# Nanobody variants against an archaeal DUF2283 domain-containing protein

Target, a DUF2283 domain-containing protein from Archaea: MKLELKIHDKNTDRLIDGEAIQMIEFFRDKARVFYTDDEGYTVFTDNFEIVIEFLPPEPIDLREEQKK

Starting nanobody (VHH), numbered sequentially along the chain: QVQLQESGGGLVQPGGSLRLSCAASGFINSIKAVGWFRQAPGKEREFVAASLWRGGLRNYADSVKGRFTISTDNAKNTVYLQMNSLNSGDTAVYYCAALVGTVGNLRDEGDYNYWGQGTQVTVSS

Modelled complex:
């Protein structure tokens, strides 16, 4: 099973792929996500949703392309 | 390199329904999110709906909430837009778009990297 993490920054409607996430800080009553934006700057959001996708391993390719 | 091709547009009466399809090919593993945008004559292109490529985080423009549903079928590499309760304000060319960047605003057409050619939807009385 493969996990992929994404963040939806609700202040900007940005979808942030796990590759861009630098750090998530957790405090008693809040959290902040730091990420690299499309210009390469470090930015953060404290108003976000976390999406975790549980992906099956890629299947073994048993090609059936001649099947019509 | 992602190619997108829309289909399913046409002429429909007010109150009717259509389902748009968008077939994706090429580097589809790079797709993070998919969206539908539309452009009426003489107007700027506007956001309609978006979701994650695998179906989460569905977003809709206020003007289509409750009437339109975005969905994906990753086995077929296809995005759908189910449009119900159509009215004359829905008449437009509808575009499918793919976002492949590691960061991108789901509602901002400028953050979508690949676009289809568009399919015309006409709602007539």
């Amino acid at each position: 099973m493969k996990l992929e993490l994404k963040i939806h920054d609700k202040n900007t409607d940005r979808l942030i792929d796990g590759e861009a996430i630098q750090m998530i800080e957790f405090f008693r009553d809040k959290a902040r996500v730091f990420y690299t934006d499309d210009e390469g700057y470090t930015v953060f959001t404290d108003n976000f949703e976390i999406v975790i996708e549980f992906l099956p391993p890629e299947p073994i390719d048993l090609r059936e392309e001649q099947k019509k | 390199q992602v190619q997108l091709q829309e289909s399913g547009g046409g002429l429909v009466q007010p109150g009717g329904s259509l389902r748009l399809s968008c077939a994706a090919s090429g580097f589809i593993n790079s797709i993070k999110a998919v969206g539908w945008f539309r452009q009426a004559p003489g107007k700027e292109r506007e956001f309609v709906a978006a979701s994650l490529w695998r179906g989460g985080l569905r977003n809709y423009a206020d003007s289509v909430k409750g009437r339109f549903t975005i969905s994906t079928d990753n086995a077929k590499n296809t995005v759908y837009l189910q449009m119900n309760s159509l009215n004359s304000g829905d008449t437009a060319v509808y575009y499918c778009a793919a976002l492949v960047g590691t960061v991108g605003n789901l509602r901002d057409e400028g953050d979508y990297n690949y676009w289809g050619q568009g399919t015309q939807v006409t709602v007539s009385s």

All structures and effects on binding are a prediction model's estimates, not measurements.

(1) The first variant, p.Thr102Gly in CDR3, is less likely to bind, by the model, than the starting nanobody, which stays the working design. Thr102 forms a backbone hydrogen bond with target Asp17 and rests against target Glu19, whereas the variant has no reliably predicted pose. Glycine could still make that bond, so the cost probably lies in the lost side chain or a more flexible loop.

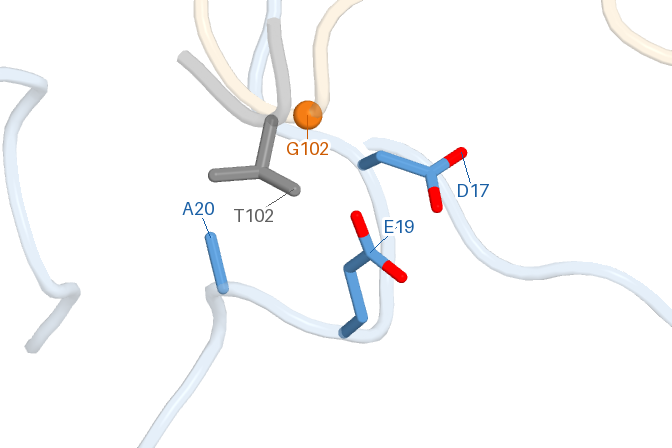
Position 102 in p.Thr102Gly near target Asp17, Glu19 and Ala20, with the old side chain gray, the new one orange and target residues blue. In every panel, a dashed line is a polar contact in that particular model; the discussion ignores those that don't recur across predictions.

(2) With p.Leu57Phe + p.Asn59Ser + p.Thr102Arg + p.Gly104Leu, the modelled interface deteriorates, and the variant is dropped. In CDR2, Leu57 lies against target His8 and Val51, while Asn59 has no regular partner. In CDR3, Thr102 and Gly104 pair backbone to backbone with target Asp17 and Leu15. Larger side chains may crowd these sites, but the pose is too uncertain to single one out.

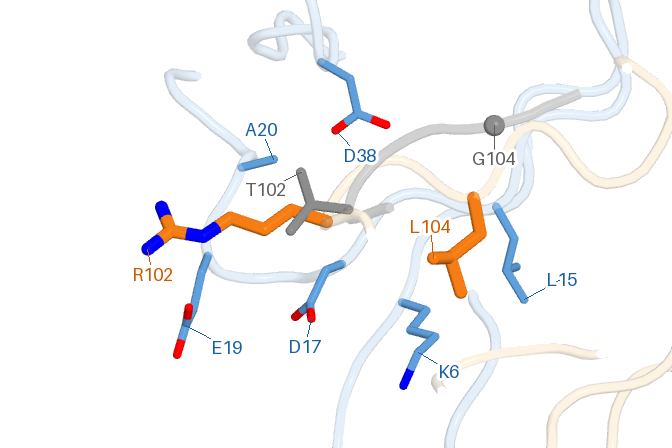
Edits p.Thr102Arg + p.Gly104Leu with target Lys6, Leu15, Asp17 and Glu19.

(3) The CDR3 edit p.Asp111Leu is predicted to impair binding and is not kept. Asp111 sits near target Asp38, so removing its charge might seem to relieve a repulsion. Yet the model cannot settle on a pose for the variant, and the contacts do not explain the loss.

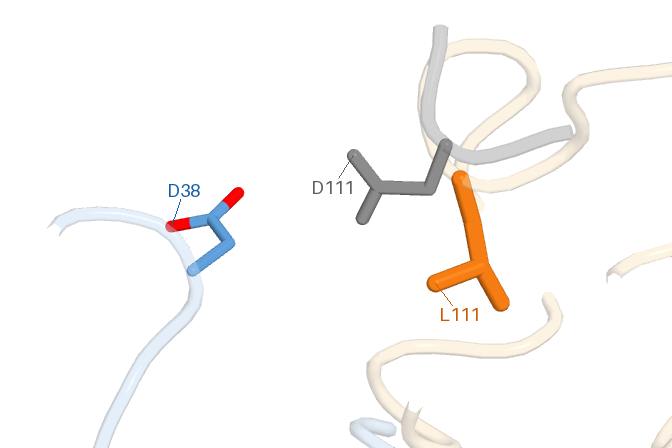
Edit p.Asp111Leu, overlaid on the earlier design's pose, with target Asp38.

(4) The CDR2 variant p.Leu52Ser is much more likely to bind, by the model, and becomes the working design. Leu52 touches target Lys6, Leu15 and Val51; the serine instead hydrogen-bonds to target Glu53. The backbone at binder Arg54 and Gly55 also gains hydrogen bonds to Glu53, and binder Lys32 reaches target Lys6, although binder Asn105 loses touch with target Asp13. A small polar side chain probably lets CDR2 settle closer to this charged stretch of strand.

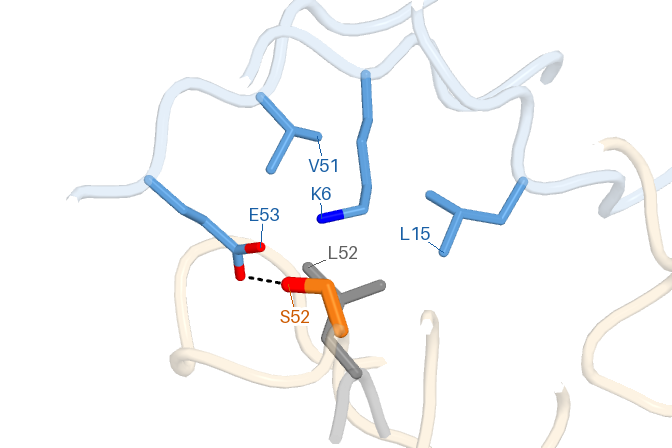
Edit p.Leu52Ser with target Lys6, Leu15, Val51 and Glu53.

(5) The edit p.Phe27Leu in CDR1 leaves predicted binding about the same and is not adopted. Neither side chain contacts the target consistently. Binder Asn105 regains its contact with target Asp13, to no evident benefit.

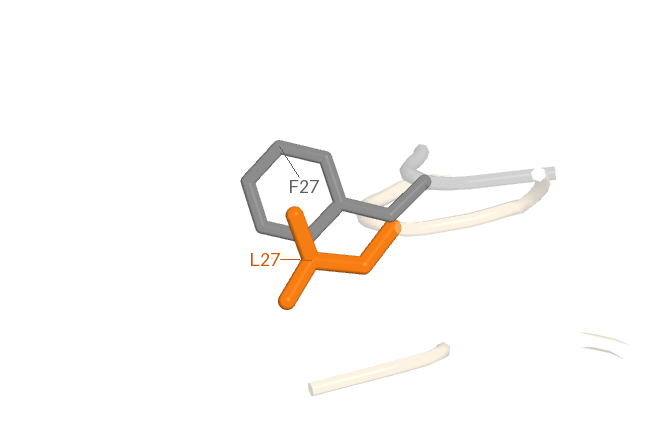
Edit p.Phe27Leu, with no target residue close enough to draw.

(6) The modelled interface deteriorates sharply with p.Gly55Ser in CDR2, so glycine stays. The backbone hydrogen bond from Gly55 to target Glu53 gives way to simple contact, and binder Ser52 and Gly56 also lose their bonds to Glu53. New contacts from binder Ser52 to target Leu15 and from binder Asn59 to target Asp13 do not compensate. The turn may need a backbone shape that glycine adopts most easily.

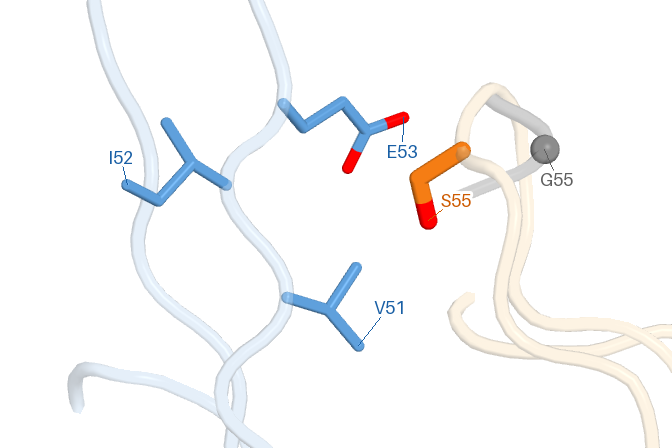
Edit p.Gly55Ser with target Val51, Ile52 and Glu53.

(7) Combining p.Ser52Asn + p.Trp53Tyr + p.Leu57Arg + p.Arg107Lys is predicted to impair binding severely, and the working design stands. In CDR2, Ser52 bonds to target Glu53, Trp53 only grazes it, and Leu57 covers target His8 and Val51. In CDR3, Arg107 forms a salt bridge with target Asp13. No dependable pose emerges for the variant. Putting a charge on the partly nonpolar patch under position 57 is one possible cause among several.

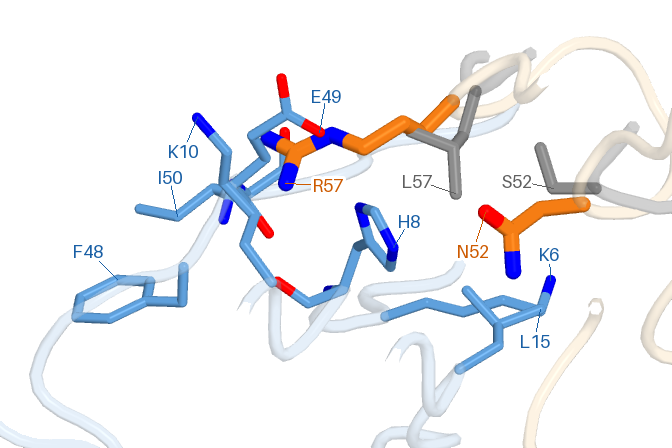
Edits p.Leu57Arg + p.Ser52Asn, overlaid on the earlier design's pose, with target Lys6, His8, Leu15 and Glu49.

(8) The variant p.Ser52Asn + p.Gly55Pro + p.Gly104Tyr + p.Asn105Gln is far less likely to bind, by the model, and is discarded. Each replaced residue makes a hydrogen bond: Ser52 and Gly55 to target Glu53, and Gly104 and Asn105 to the backbone of target Leu15 and Thr12. The new placement is unresolved. Replacing a glycine in both CDR2 and CDR3 may distort the loops, particularly as proline has no backbone NH to donate.

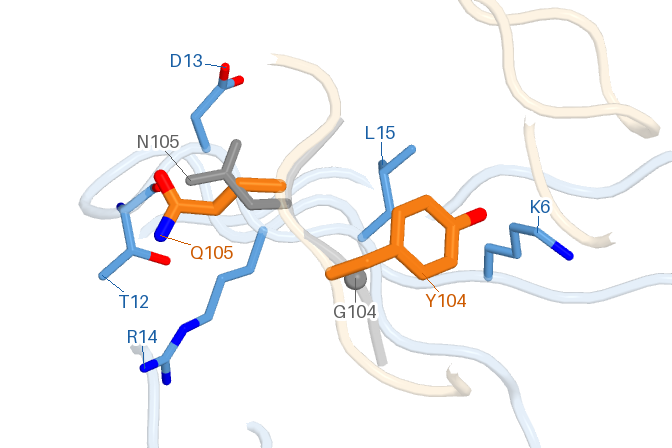
Edits p.Gly104Tyr + p.Asn105Gln with target Lys6, Thr12, Asp13 and Leu15.

(9) With p.Arg107His in CDR3, the modelled interface is neither better nor worse, and the working design is unchanged. Histidine still lies against target Asp13 but lacks the arginine's salt bridge, which suggests that the charge pair is dispensable.

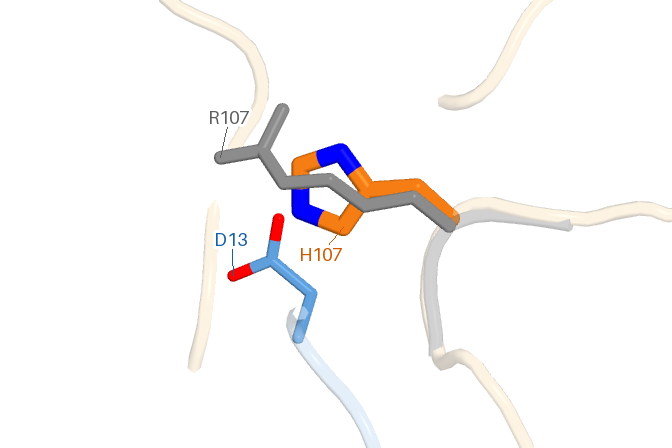
Edit p.Arg107His with target Asp13.

(10) The modelled interface improves with p.Phe27Leu + p.Gly101Pro + p.Asn105Thr + p.Arg107His, which becomes the working design. Thr105 rests on target Asp13, where the asparagine bonded to the backbone of target Thr12. His107 replaces the salt bridge to Asp13 with backbone and side-chain hydrogen bonds, and binder Asn59 also bonds to Asp13. Binder Asp111 no longer sits close to target Asp38, and binder Lys32 leaves target Lys6. Positions 27 and 101 stay clear of the target, although proline may stiffen CDR3. Leu27 and His107 were each neutral alone, so the gain presumably involves Pro101, Thr105 or the combination.

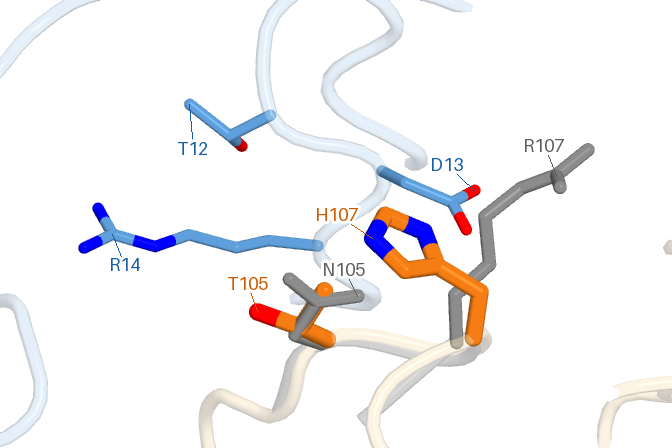
Edits p.Asn105Thr + p.Arg107His with target Thr12, Asp13 and Arg14.

(11) For p.Ser52Asp + p.Gly55Ser + p.Asn59Asp + p.Thr102Leu, predicted binding is greatly impaired, and none of the edits is kept. The model finds no convincing arrangement. Ser52 and Asn59 hydrogen-bond to target Glu53 and Asp13, so aspartates there would probably be repelled. The variant also replaces Thr102 beside target Asp17 and Glu19, and includes p.Gly55Ser, which was damaging alone.

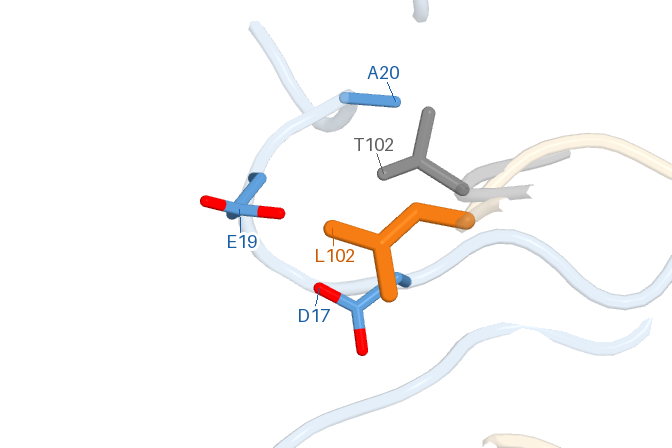
Edit p.Thr102Leu, overlaid on the earlier design's pose, with target Asp17, Glu19 and Ala20.

(12) By the model, p.Arg54Met in CDR2 makes the nanobody less likely to bind, so arginine is retained. Methionine still touches target Glu53, but the backbone hydrogen bonds to that residue from binder positions 54 and 55 disappear. The arginine's positive charge may help hold the turn against this acidic site.

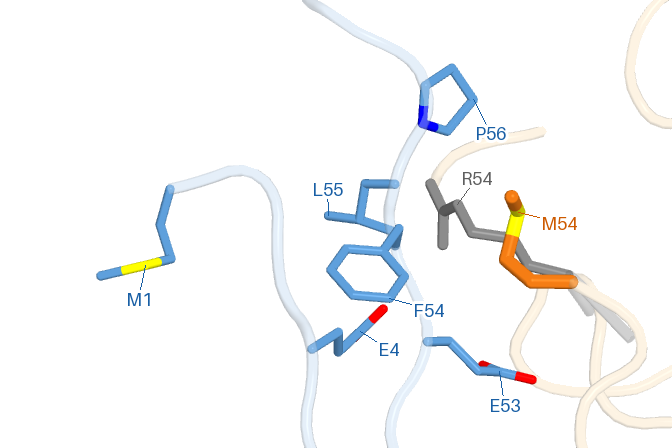
Edit p.Arg54Met with target Glu4, Glu53 and Leu55.

(13) The edits p.Lys32Arg + p.Leu57Tyr + p.Asn59Asp + p.Leu106Ile together make the modelled interface deteriorate markedly and are rejected. Lys32 in CDR1 contacts target Asp17, and Leu57 contacts target His8 and Val51. Asn59 and the backbone of Leu106 bond to target Asp13, while the Leu106 side chain meets target Leu15. The variant cannot be placed with confidence. Repulsion between binder Asp59 and target Asp13 is plausible, as is a poor fit of either leucine replacement.

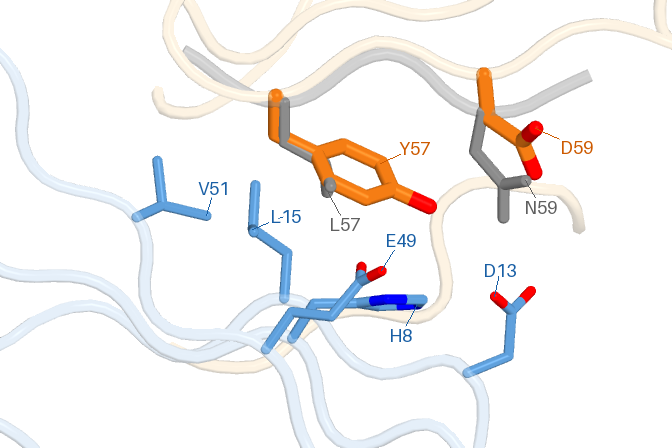
Edits p.Leu57Tyr + p.Asn59Asp with target His8, Asp13, Leu15 and Val51.

(14) The CDR3 variant p.Thr102Val + p.Gly104Asp + p.Thr105Ala + p.Leu106Phe is predicted to impair binding heavily and is set aside. Thr102, Gly104 and Leu106 pair with the backbone of target Asp17, Leu15 and Asp13, much like an added β-strand, and Thr105 leans on Asp13. Changing so much of this segment may upset the pairing, but without a trustworthy pose the effects cannot be separated.

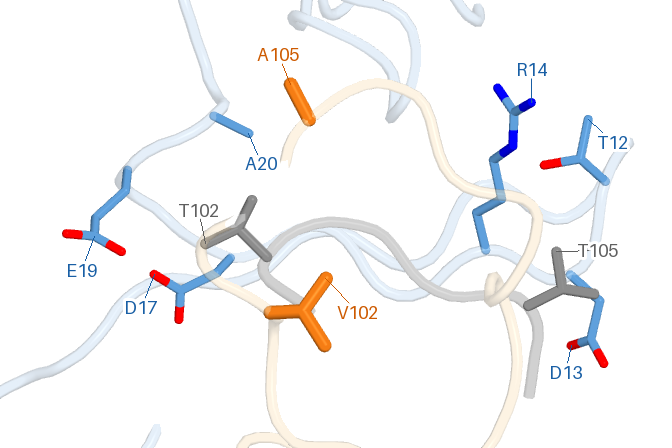
Edits p.Thr102Val + p.Thr105Ala, overlaid on the earlier design's pose, with target Asp13, Asp17 and Glu19.

(15) A nanobody carrying p.Gly55Tyr + p.Asn59Phe + p.Thr102Ser + p.Thr105Ser is much less likely to bind, by the model, and is not carried forward. Its position on the target is uncertain. Aromatic rings replace Gly55 and Asn59, which bond to target Glu53 and Asp13. The serines each remove a methyl group, beside target Asp17 and Glu19 at position 102 and beside Asp13 at position 105. The outcome fits a need for glycine at binder position 55 without isolating it.

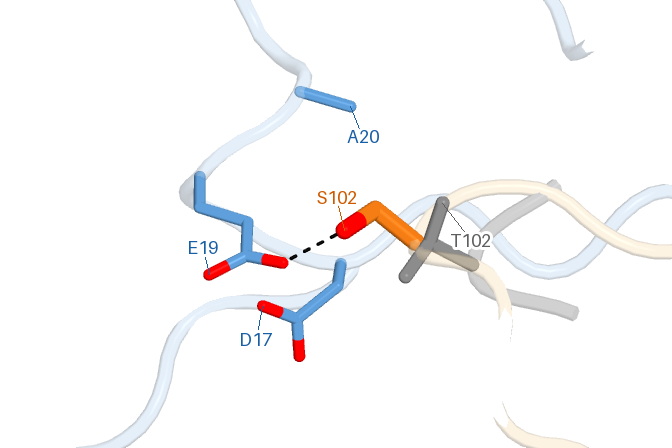
Edit p.Thr102Ser with target Asp17, Glu19 and Ala20.

(16) The CDR3 edit p.Gly110Asn has no appreciable effect on predicted binding and is not adopted. Neither residue engages the target, and a renewed contact between binder Lys32 and target Lys6 makes no apparent difference.

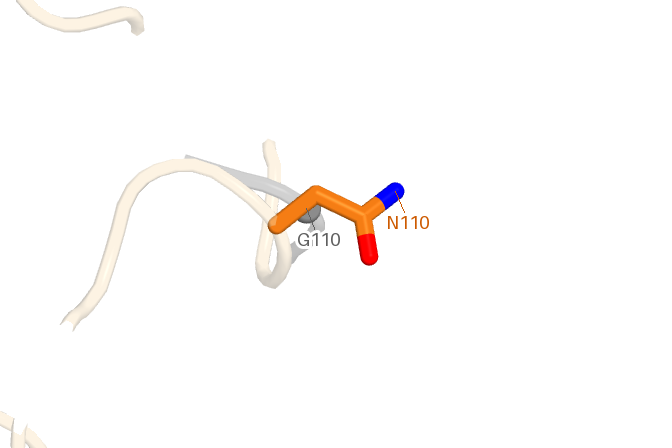
Edit p.Gly110Asn, with no target residue within drawing range.

(17) The variant p.Gly56Asp + p.Arg58Thr + p.Asn59Ser + p.Gly110Asn is predicted to improve binding and becomes the working design. In CDR2, Asp56 trades the glycine's backbone bond to target Glu53 for a salt bridge with target Lys6 and contact with target Val51. Thr58 brushes target His8, Ser59 preserves the hydrogen bond to target Asp13, and Asn110 in CDR3 remains free. Binder Ser52, Arg54 and Gly55 lose their hydrogen bonds to Glu53, but Arg54 now forms a salt bridge with it. Binder Ser52 also meets target Leu15, and binder Leu57 reaches Lys6. Better charge pairing is a likely reason for the gain, though no single edit can be credited.

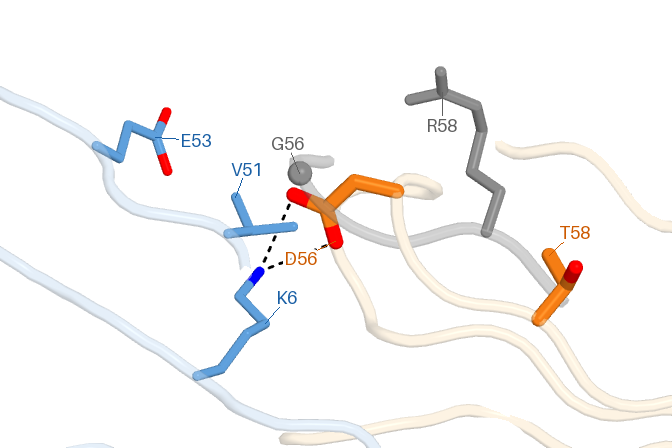
Edits p.Gly56Asp + p.Arg58Thr with target Lys6, Val51 and Glu53.

(18) With p.Asn29Asp + p.Leu57Ile + p.Thr102Pro + p.Val103Phe, the modelled interface deteriorates greatly, and the working design is retained. Position 29 in CDR1 stays off the target. Ile57 exchanges target Glu49 for target Leu15, which binder Ser52 no longer touches. Pro102 keeps the backbone bond to target Asp17, but its other contacts shift from Asp17 and Glu19 to Glu19 and Ala20. Phe103 keeps the valine's contacts with target Ile16 and Tyr35, leaves target Arg14, and extends to target Ala20, Thr36 and Asp37. The ring may be too large for this site, but the contacts give no clear explanation.

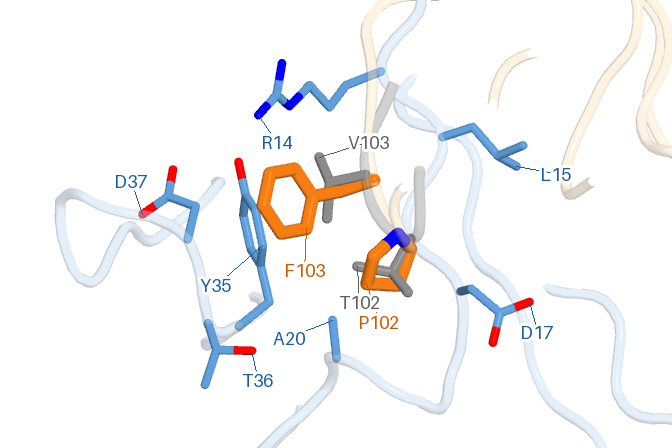
Edits p.Val103Phe + p.Thr102Pro with target Arg14, Asp17, Ala20 and Tyr35.

(19) On its own, p.Gly104Tyr in CDR3 is predicted to impair binding severely and is not kept. Tyrosine preserves the backbone bond to target Leu15, lies against that residue and hydrogen-bonds to target Lys6, but the nanobody shifts. The salt bridges from binder Arg54 to target Glu53 and from binder Asp56 to Lys6 break, and binder Ser52 leaves Leu15. New hydrogen bonds from binder Ser52 and Leu57 to Glu53, and a salt bridge from binder Lys32 to target Glu19, do not make up for this. There is probably little room for a side chain here, consistent with the poorer predictions for every variant replacing Gly104.

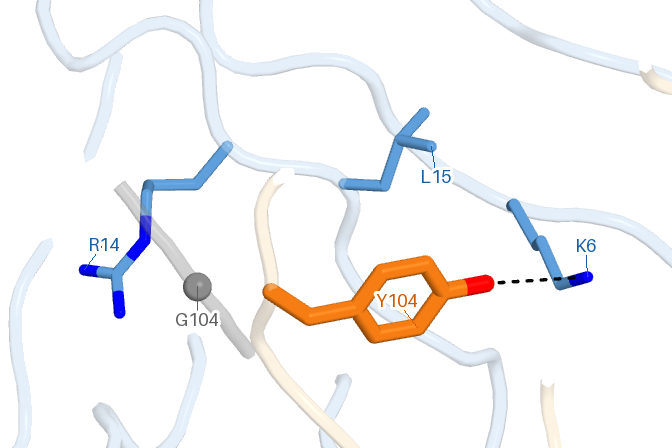
Edit p.Gly104Tyr with target Lys6, Arg14 and Leu15.

The best design overall is variant 17, which has a confidently modelled interface and is far more likely to bind, by the model, than the starting nanobody. It carries p.Phe27Leu + p.Leu52Ser + p.Gly56Asp + p.Arg58Thr + p.Asn59Ser + p.Gly101Pro + p.Asn105Thr + p.Arg107His + p.Gly110Asn.

Final sequence: QVQLQESGGGLVQPGGSLRLSCAASGLINSIKAVGWFRQAPGKEREFVAASSWRGDLTSYADSVKGRFTISTDNAKNTVYLQMNSLNSGDTAVYYCAALVPTVGTLHDENDYNYWGQGTQVTVSS

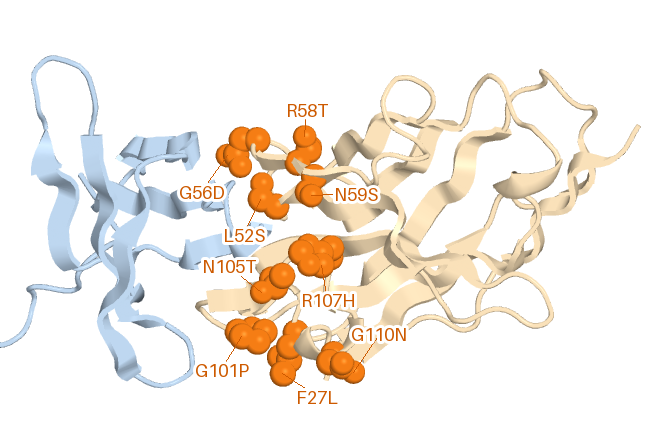
The final complex, with the target pale blue, the binder pale orange and side chains that differ from the start as orange spheres.

For this target, the predictions favor a CDR3 that pairs with the backbone of the strand from Asp13 to Asp17, using binder Thr102, Gly104 and Leu106. Modest nonpolar side chains cover the neighboring surface: binder Val103 at target Ile16 and Tyr35, Leu106 at target His8 and Leu15, and Leu57 at target His8 and Val51. Target Asp13 suits neutral polar partners, here binder Ser59, Thr105 and His107, although these were adopted only in combinations.

In CDR2, the predictions favor serine over leucine at position 52, the one isolated gain, and glycine at position 55. Complementary charges complete the modelled interface, with binder Arg54 facing target Glu53, binder Asp56 facing target Lys6, and binder Lys32 facing target Asp17.

The predictions argue against replacing binder Gly55, Gly104 or Thr102, against methionine at position 54, and against leucine in place of Asp111. On weaker evidence from combined edits, they also disfavor acids at positions 52 and 59 and bulkier residues at 57, 103 and 106. Added contacts are not enough if they displace the loops from their modelled pairing with the target.